# Nanobody substitutions against a glucose-specific phosphotransferase IIA component

The target is the glucose-specific phosphotransferase enzyme IIA component from Tissierellales.

Target sequence: MLNLIKKKNEELYSIANGEVISITRVNDKLFAKKLLGDGVAFLLSDGKIYSPCDAEVVMVAETKHAIGLKTKNGSELLIHLGFDTVNLNGEGFSVFVKAGDKVKRGTKLLEVNLKFMNSKKIDLTTPMILTNGDEYSLNILKSNQKVSLNDIIIKLEKKQ

Starting nanobody, numbered sequentially along the chain: QVQLVESGGGLVQAGDSLRLSCAASGRDFSKLSFAWFRQAPGKEREFVAAINAVFGSSYYADSVRGRFTISKDNAKNTVNLRMNSLKSEDTAIYYCAAFSLLEPDDDPDSDFGLYWGQGTQVTVSS

The predicted pose of the binder on its target:
């Protein structure tokens, strides 16, 4: 008796208008060395961050610089705004969601005050990391190019 | 400031199992993410495994995936590395490392956002 398990495919859209770049190009060793998993990073044109998929919000950092999302298929995504931004203690961030919320692809999650961040010379490059990547094949479809919210950036396929 | 103390290293035979522990103090343990690294003689320090504070999920180097398991015990403030099916190439000094994505880090003693233990030797003989 052969039990065929259907592959579960997920598409992750751009979280921002801007540019998507390889995670290895970011100026932060934790992310660039993939210590938290594989993914991509975004350069933000307008400071607005949107959900890449339908998900539950699992975590919003107290300092508002990071959001954790979990999909129905079990993929776990970390969106981390900038580097060393935990030290801003929430200043310059406006968050529109909370832990427990269910969001759709394209739901606005967070907005960054770009003028404030530029005045502080903050690197706002924003990783999106699949933190349980051992469970998935991660296929990066776009890198080192301009993107908008309708662009699919990553396809995930759960491993058998 | 985070202090990390590894234990559980030793001499074992190929095919054996060994459990390393890392005791952490100095900050809220539940909000820390952890990793294990290792360094064999004459080689650079390499990543082994990590566990994040956000989801509690784990990530492994290819060379150890399926054989090693990282875990956190929030009640004991320890991070463990259970190493099964050990091979001679697993011989190294194993280092615990901690980092925070969830709380401000105002400790000037951190090394690029990482805190390191002193290491524990694992030797696997054939």
């Amino acid at each position: 008796m052969l039990n065929l398990i259907k592959k579960k495919n997920e598409e992750l859209y751009s979280i921002a208008n801007g540019e998507v770049i390889s995670i290895t190009r970011v100026n932060d060793k934790l992310f660039a060395k993939k210590l938290l998993g594989d993914g991509v990073a975004f350069l933000l044109s307008d400071g607005k961050i949107y959900s890449p998929c339908d998900a539950e919000v699992v975590m919003v950092a107290e300092t508002k610089h990071a959001i954790g999302l979990k999909t129905k298929n079990g993929s776990e995504l970390l969106i981390h705004l900038g580097f060393d931004t935990v030290n801003l203690n929430g200043e310059g961030f406006s968050v529109f969601v909370k832990a427990g919320d269910k969001v759709k692809r394209g739901t606005k999650l967070l907005e960054v005050n770009l003028k404030f961040m530029n005045s502080k010379k903050i690197d706002l490059t924003t990783p999106m990391i699949l933190t349980n990547g051992d469970e998935y094949s991660l296929n990066i479809l776009k890198s080192n190019q301009k993107v908008s919210l309708n662009d699919i950036i990553i396809k995930l396929e759960k491993k058998q | 400031q985070v202090q990390l103390v590894e234990s559980g290293g030793g001499l074992v035979q190929a095919g054996d199992s060994l459990r390393l522990s890392c005791a952490a103090s100095g900050r809220d343990f539940s909000k820390l993410s952890f990793a294990w690294f290792r360094q064999a003689p004459g080689k650079e320090r390499e990543f082994v495994a990590a566990i994040n504070a956000v989801f509690g999920s784990s990530y492994y180097a290819d060379s150890v995936r399926g054989r090693f398991t990282i875990s956190k015990d929030n009640a004991k403030n320890t991070v463990n590395l259970r190493m099964n099916s050990l091979k001679s190439e697993d011989t190294a000094i194993y280092y615990c490392a901690a980092f925070s994505l969830l709380e401000p880090d105002d400790d000037p003693d951190s090394d690029f956002g990482l805190y390191w233990g002193q290491g524990t030797q694992v030797t696997v003989s054939s």

All structures and binding outcomes here are computer predictions rather than measurements.

## CDR2 and CDR3

How do Phe55Met, Ser58Leu, Leu102Gln and Glu103Ile affect the binder compared with the reference, meaning the best design so far?

Prediction: This candidate probably underperforms the reference, still the starting nanobody, by a wide margin. It has no reliable bound pose, so only the old contacts can be read. The binder's Phe55, in CDR2, lies against target Val58, Gly68, Leu69, Glu76, Leu77 and Thr131, mostly strand residues. Its Leu102, in CDR3, rests on target Met59, while Ser58 and Glu103 only graze the target. Losing a broad aromatic contact and a hydrophobic one together is a plausible cause, but the four substitutions cannot be separated.

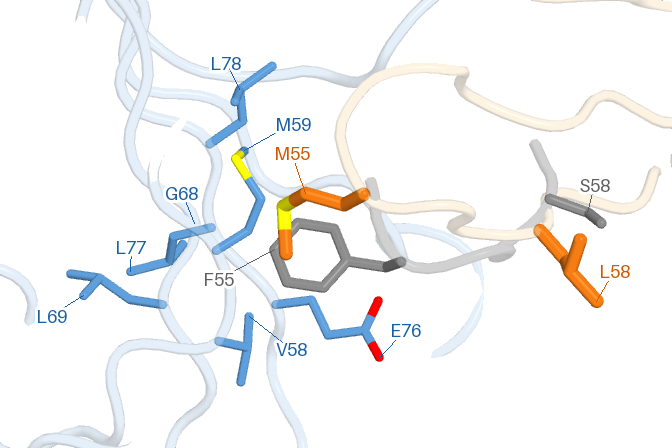
Phe55Met and Ser58Leu near target Val58, Met59, Leu69 and Glu76, with old side chains in gray, new ones in orange and target residues in blue. These views use one predicted model apiece and draw its polar contacts as dashes; the text goes by what most predictions agree on, which may be fewer bonds.

If Asn52Lys and Phe112Met were made, would predicted binding suffer?

Prediction: Yes, it would suffer greatly. The binder's Asn52, in CDR2, only brushes target Leu36 and Thr131, whereas lysine presses against both and hydrogen-bonds to the Thr131 backbone. In CDR3, Met112 keeps the contact that Phe112 makes with target Lys29. However, binder Ser57 loses its hydrogen bond to target Glu76, and binder Tyr59 leaves target Gly37. The long lysine may gain its contacts by displacing its CDR2 neighbours.

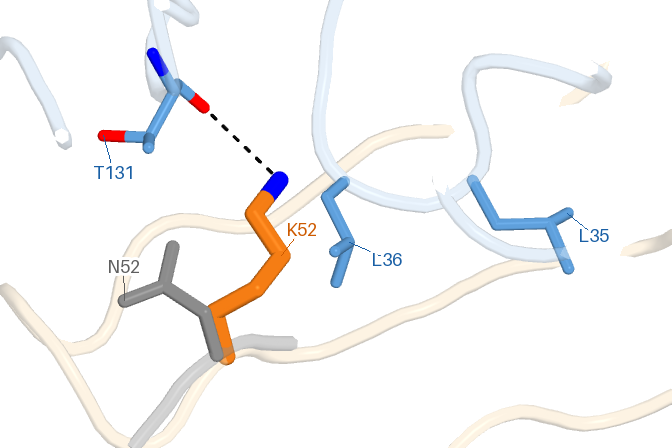
Asn52Lys beside target Leu35, Leu36 and Thr131.

Do Phe55Met, Leu102Trp, Glu103Arg and Phe112Asp confer improved recognition of the target in the model?

Prediction: No, recognition worsens. The binder's Met55 reaches target Val58, Gly68 and Glu76, but misses Leu69, Leu77 and Thr131, which the ring covers. Binder Trp102 lies on target His65 instead of Met59. Two salt bridges form, from binder Arg103 to target Asp28 and from binder Asp112 to target Lys29.

Elsewhere, binder Val54 leaves target Met59, binder Pro104 leaves target Thr63 and Val86, and binder Asp105 comes close to the like-charged target Asp84. The salt bridges apparently cannot make up for the lost packing and this repulsion.

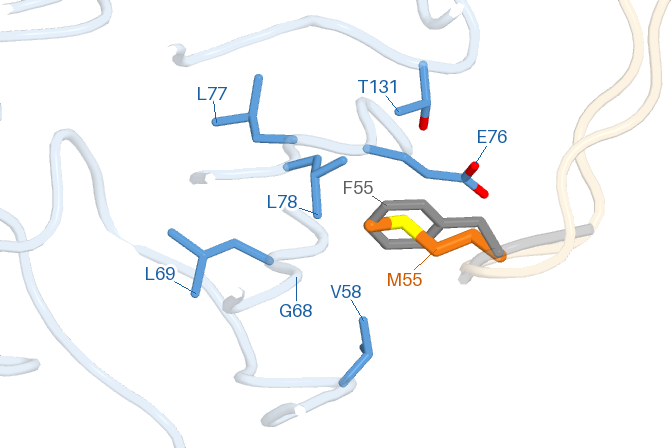
Phe55Met among target Val58, Gly68, Leu69, Glu76, Leu77 and Thr131.

If the binder carried Asn52Ser, would its predicted binding get stronger?

Prediction: No, it would weaken sharply. Serine gives up the light touch of the binder's Asn52 on target Leu36 and Thr131 and makes no lasting contact of its own. That small loss does not explain so large a drop. Since the candidate with a longer side chain here also fares badly, asparagine may have the size and hydrogen-bonding pattern needed to hold CDR2 in shape.

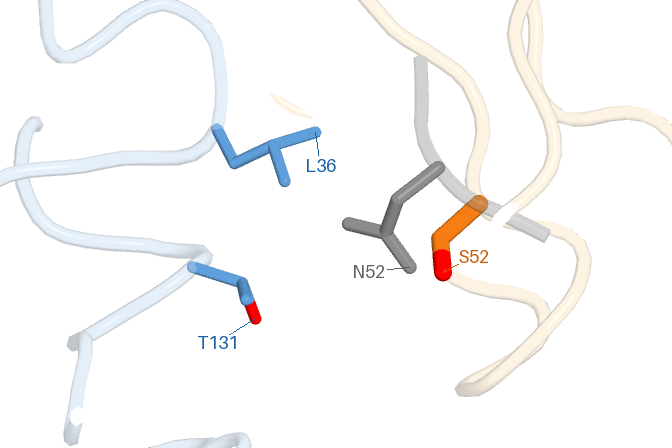
Asn52Ser next to target Leu36 and Thr131.

## The flanks of CDR3 and the tip of CDR2

Are Leu102Asn and Phe112Gln expected to increase the binder's affinity?

Prediction: No, a decrease is expected. The binder's Leu102 offers a hydrophobic surface to target Met59, whereas the polar asparagine merely skims target Ala61, His65 and Val86. Binder Pro104 also loses target Thr63. Binder Gln112 still lies along target Lys29, so the visible losses cluster around position 102, although removing the ring at 112 may contribute.

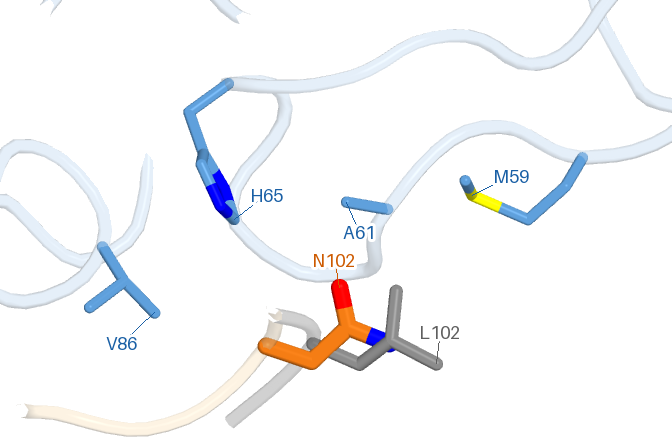
Leu102Asn with target Met59, Ala61, His65 and Val86.

How do Ser58Lys and Phe112Ile affect the binder compared with the reference?

Prediction: This candidate probably underperforms the reference. The binder's Lys58, like the serine, only grazes target Thr131 and Asp134, and forms no salt bridge with that aspartate. Binder Phe112 rests against target Lys29, but isoleucine makes only glancing contact with target Asp28, Lys29 and Leu30. A short, branched side chain may be less able to lie along the lysine's hydrocarbon stem, though neither substitution is tested alone.

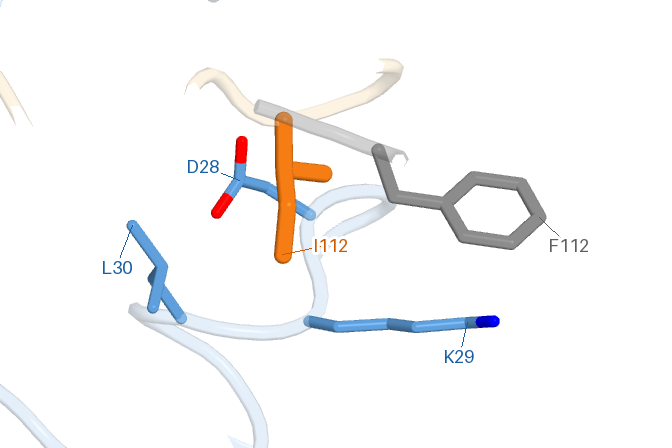
Phe112Ile beside target Asp28, Lys29 and Leu30.

If Phe55Pro and Ser57Tyr were made, would predicted binding suffer?

Prediction: Yes, severely, and no dependable pose emerges. Proline removes the binder's ring from the target's strands and constrains the CDR2 backbone. Tyrosine puts a bulky group where the binder's small Ser57 hydrogen-bonds to target Glu76 and to both the side chain and backbone of target Thr131. Either change could disrupt this closely fitted patch.

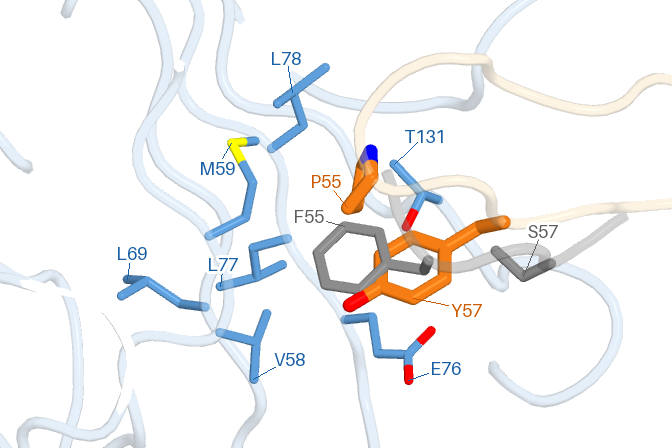
Phe55Pro and Ser57Tyr near target Val58, Leu69, Glu76, Leu77 and Thr131.

Does Leu114Phe confer improved recognition of the target in the model?

Prediction: Yes, recognition improves, and this candidate becomes the reference. Position 114, late in the binder's CDR3, contacts the helical target residue Leu30 both before and after. Binder Phe112 now also reaches target Leu35 and binder Tyr59 reaches target Leu36, while binder Pro104 loses target Thr63. The larger ring probably helps settle the binder against this group of leucines. As the only substitution, it can take the credit.

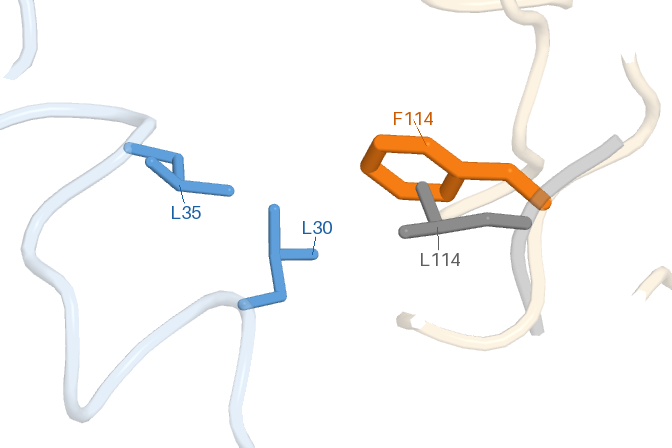
Leu114Phe with target Leu30 and Leu35.

If the binder carried Phe55Thr, Tyr59Asp, Asp105Gln and Asp111Glu, would its predicted binding get stronger?

Prediction: No, it would weaken drastically, leaving no trustworthy pose. Threonine is too small to cover the strand surface under the binder's Phe55. Binder Tyr59 touches target Leu36, Gly37 and Asp134, so aspartate would bring a negative charge near both a leucine and another acid. In the reference, binder Asp105 only brushes target Asn87 and binder Asp111 has no lasting contact, making the CDR2 substitutions the likelier causes.

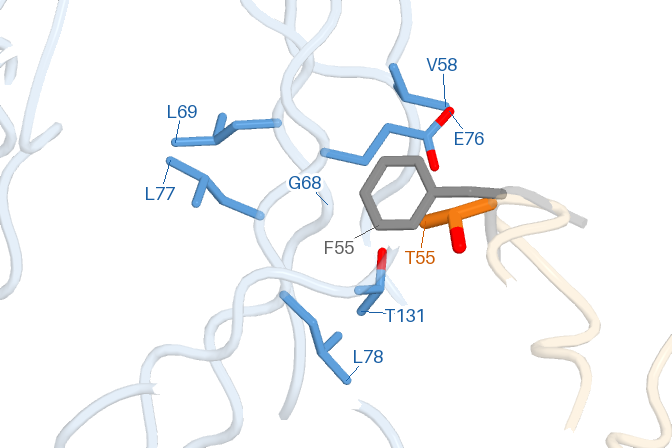
Phe55Thr, with the candidate laid onto the reference's pose, among target Val58, Gly68, Leu69, Glu76, Leu77 and Thr131.

## CDR1 and the side of CDR2

Is Lys31Arg expected to increase the binder's affinity?

Prediction: No, little or no change is expected, and the reference keeps its lysine. The binder's Lys31, in CDR1, forms a salt bridge with target Glu62 in the starting design but hardly touches it in the reference. Arginine retains the charge and has no steady partner, and binder Phe112 slips off target Leu35. Position 31 seems to contribute little at this stage.

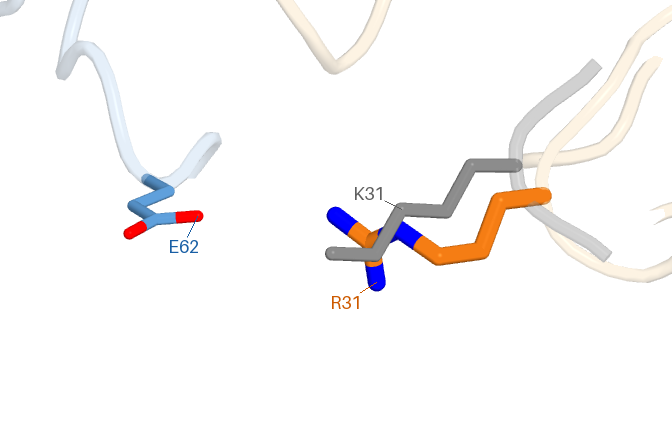
Lys31Arg and target Glu62.

How do Ser30Asp, Ser33Asn, Tyr59Leu and Asp105Ser affect the binder compared with the reference?

Prediction: This candidate probably outperforms the reference, and all four substitutions are carried forward. In CDR1, Asn33 reaches target Leu36, which the shorter serine does not, while position 30 stays clear of the target. Binder Leu59 keeps the tyrosine's contact with target Leu36 but gives up Gly37 and Asp134. Binder Ser105 grazes target Asn87 as the aspartate does, without the charge.

Binder Leu101 regains contacts with target Phe31 and His80 that it has in the starting design. Meanwhile, binder Ser57 loses a hydrogen bond to target Thr131, and binder Phe112 leaves target Leu35. A closer fit around target Leu36 and binder Leu101 may explain the gain, but no single substitution can be credited.

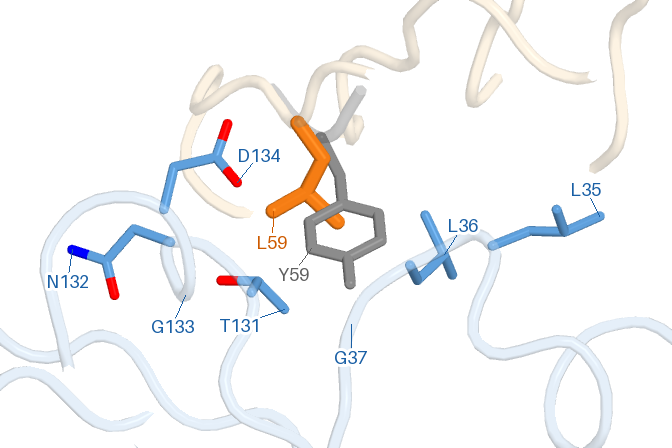
Tyr59Leu near target Leu35, Leu36, Gly37 and Asp134.

If Ser57Ile were made, would predicted binding suffer?

Prediction: Yes, it would suffer heavily, with no credible pose remaining. The hydroxyl of the binder's Ser57 hydrogen-bonds to target Glu76. Isoleucine cannot make that bond and would put branched hydrocarbon beside a carboxylate. This lone substitution, consistent with the earlier candidate carrying tyrosine here, suggests that the position needs a small polar side chain.

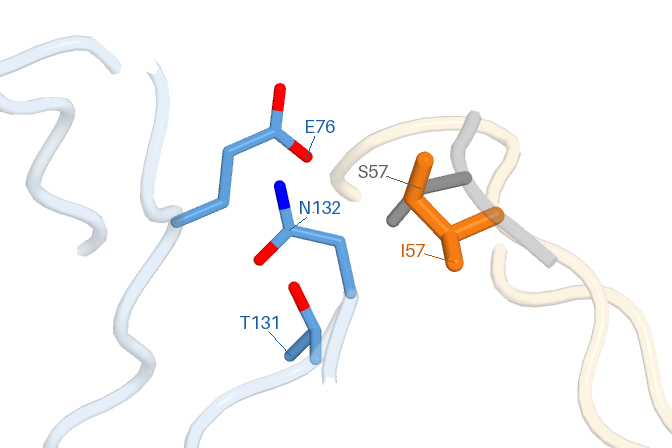
Ser57Ile beside target Glu76, Thr131 and Asn132.

## The middle of CDR3

Do Glu103Ile and Asp107Ser confer improved recognition of the target in the model?

Prediction: Yes, recognition improves, and this candidate becomes the reference. The binder's Glu103 sits close to target Glu62, pairing like charges, whereas isoleucine is neutral and lightly touches target Val86. Binder position 107 has no steady contact either way. Binder Asp111 gains a salt bridge with target Lys29 and binder Phe112 returns to target Leu35, though binder Phe114 leaves target Leu30.

Removing two acids may relieve repulsion and let CDR3 settle. Glu103Ile also appears in the very first candidate, whose poor result therefore probably stems from its other substitutions.

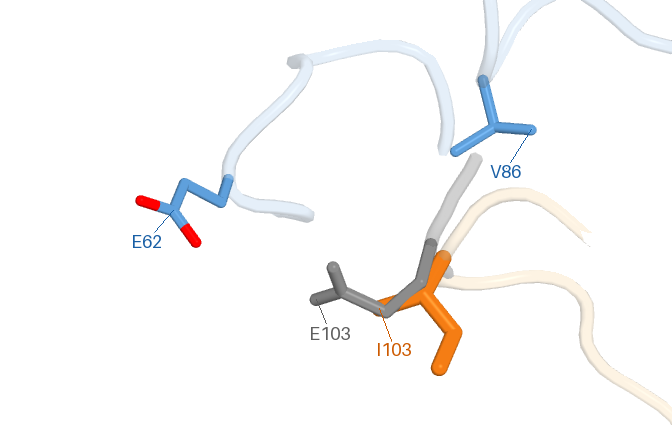
Glu103Ile with target Glu62 and Val86.

If the binder carried Leu59Tyr and Ile103Asp, would its predicted binding get stronger?

Prediction: No, it would weaken instead. The binder's restored Tyr59 lies on target Asp134 rather than Leu36, and the framework residue Phe37 loses target Leu35, although binder Phe114 regains target Leu30. Binder Asp103 brushes target Val86 much as isoleucine does, but returns a negative charge to the loop. Looser packing on the target's leucines and the added charge could each contribute.

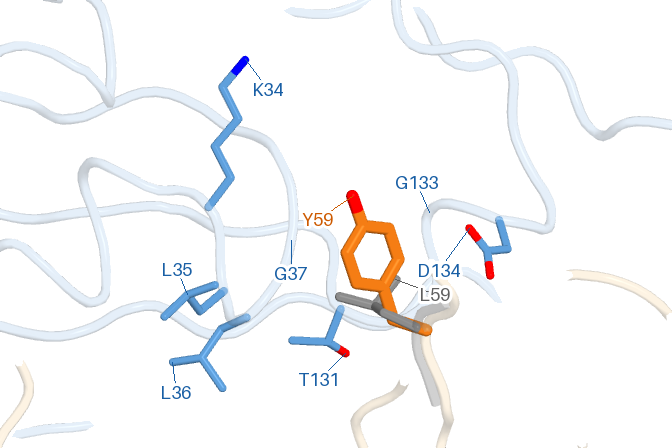
Leu59Tyr near target Leu35, Leu36, Gly37 and Asp134.

Are Val54Pro and Pro104Ile expected to increase the binder's affinity?

Prediction: No, a decrease is expected. In CDR2, Pro54 keeps the valine's contact with target Met59. In CDR3, Ile104 loses the proline's contact with target Val86 and only skims target Asn87, and the salt bridge from binder Asp111 to target Lys29 disappears. Pro104 may help fix the shape of CDR3, though a cost from the new proline in CDR2 cannot be excluded.

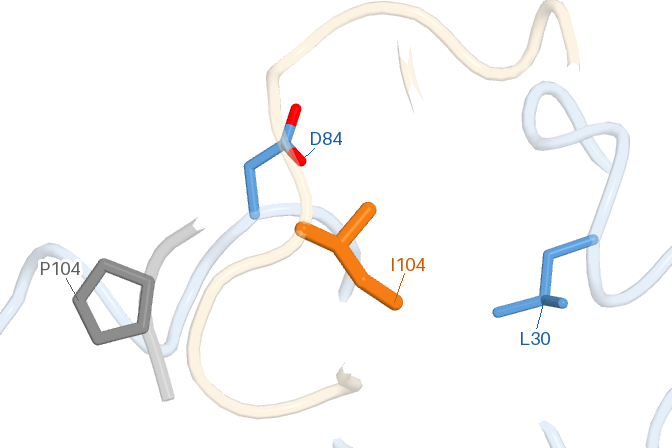
Pro104Ile, with the old binder laid onto the new pose, shown with target Leu30 and Asp84.

## The interface as a whole

The best design carries Ser30Asp, Ser33Asn, Tyr59Leu, Glu103Ile, Asp105Ser, Asp107Ser and Leu114Phe. It is predicted to bind far better than the starting nanobody, with a confidently modelled interface.

Its sequence is: QVQLVESGGGLVQAGDSLRLSCAASGRDFDKLNFAWFRQAPGKEREFVAAINAVFGSSLYADSVRGRFTISKDNAKNTVNLRMNSLKSEDTAIYYCAAFSLLIPSDSPDSDFGFYWGQGTQVTVSS

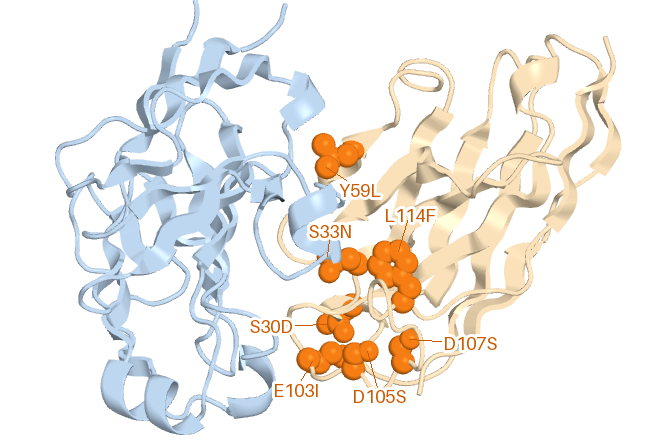
The whole final complex, with the target in pale blue, the binder in pale orange and side chains that differ from the start as orange spheres.

The predictions favor hydrophobic cover for the target's Leu30, Phe31, Leu35 and Leu36. The binder's Phe37, Phe47, Phe112 and Phe114 meet Leu35, while its Asn33, Leu59, Phe99 and Leu101 gather on Leu36. Binder Phe99 also covers target Leu30, and binder Leu101 touches target Phe31 and His80 and makes a backbone hydrogen bond to target His65. Of these positions, 114 has the clearest support for an aromatic ring.

Along the target's strands, the predictions favor a broad ring at binder position 55, a small hydrogen-bonding serine at 57 facing target Glu76, and asparagine at 52. Binder Val54 and Leu102 supply hydrophobic contact with target Met59, and binder Pro104 with target Val86. A neutral residue appears to suit binder position 103. Salt bridges from binder Arg65 to target Asp134 and from binder Asp111 to target Lys29 complete the interface.

The predictions argue most directly against shrinking the binder's Asn52 or putting hydrophobic bulk at its position 57. They also discourage replacing its Phe55, Leu102 or Phe112, although that evidence comes only from combined substitutions. Finally, they disfavor acids in the middle of CDR3 near target Glu62 and Asp84, and trading established packing for new salt bridges.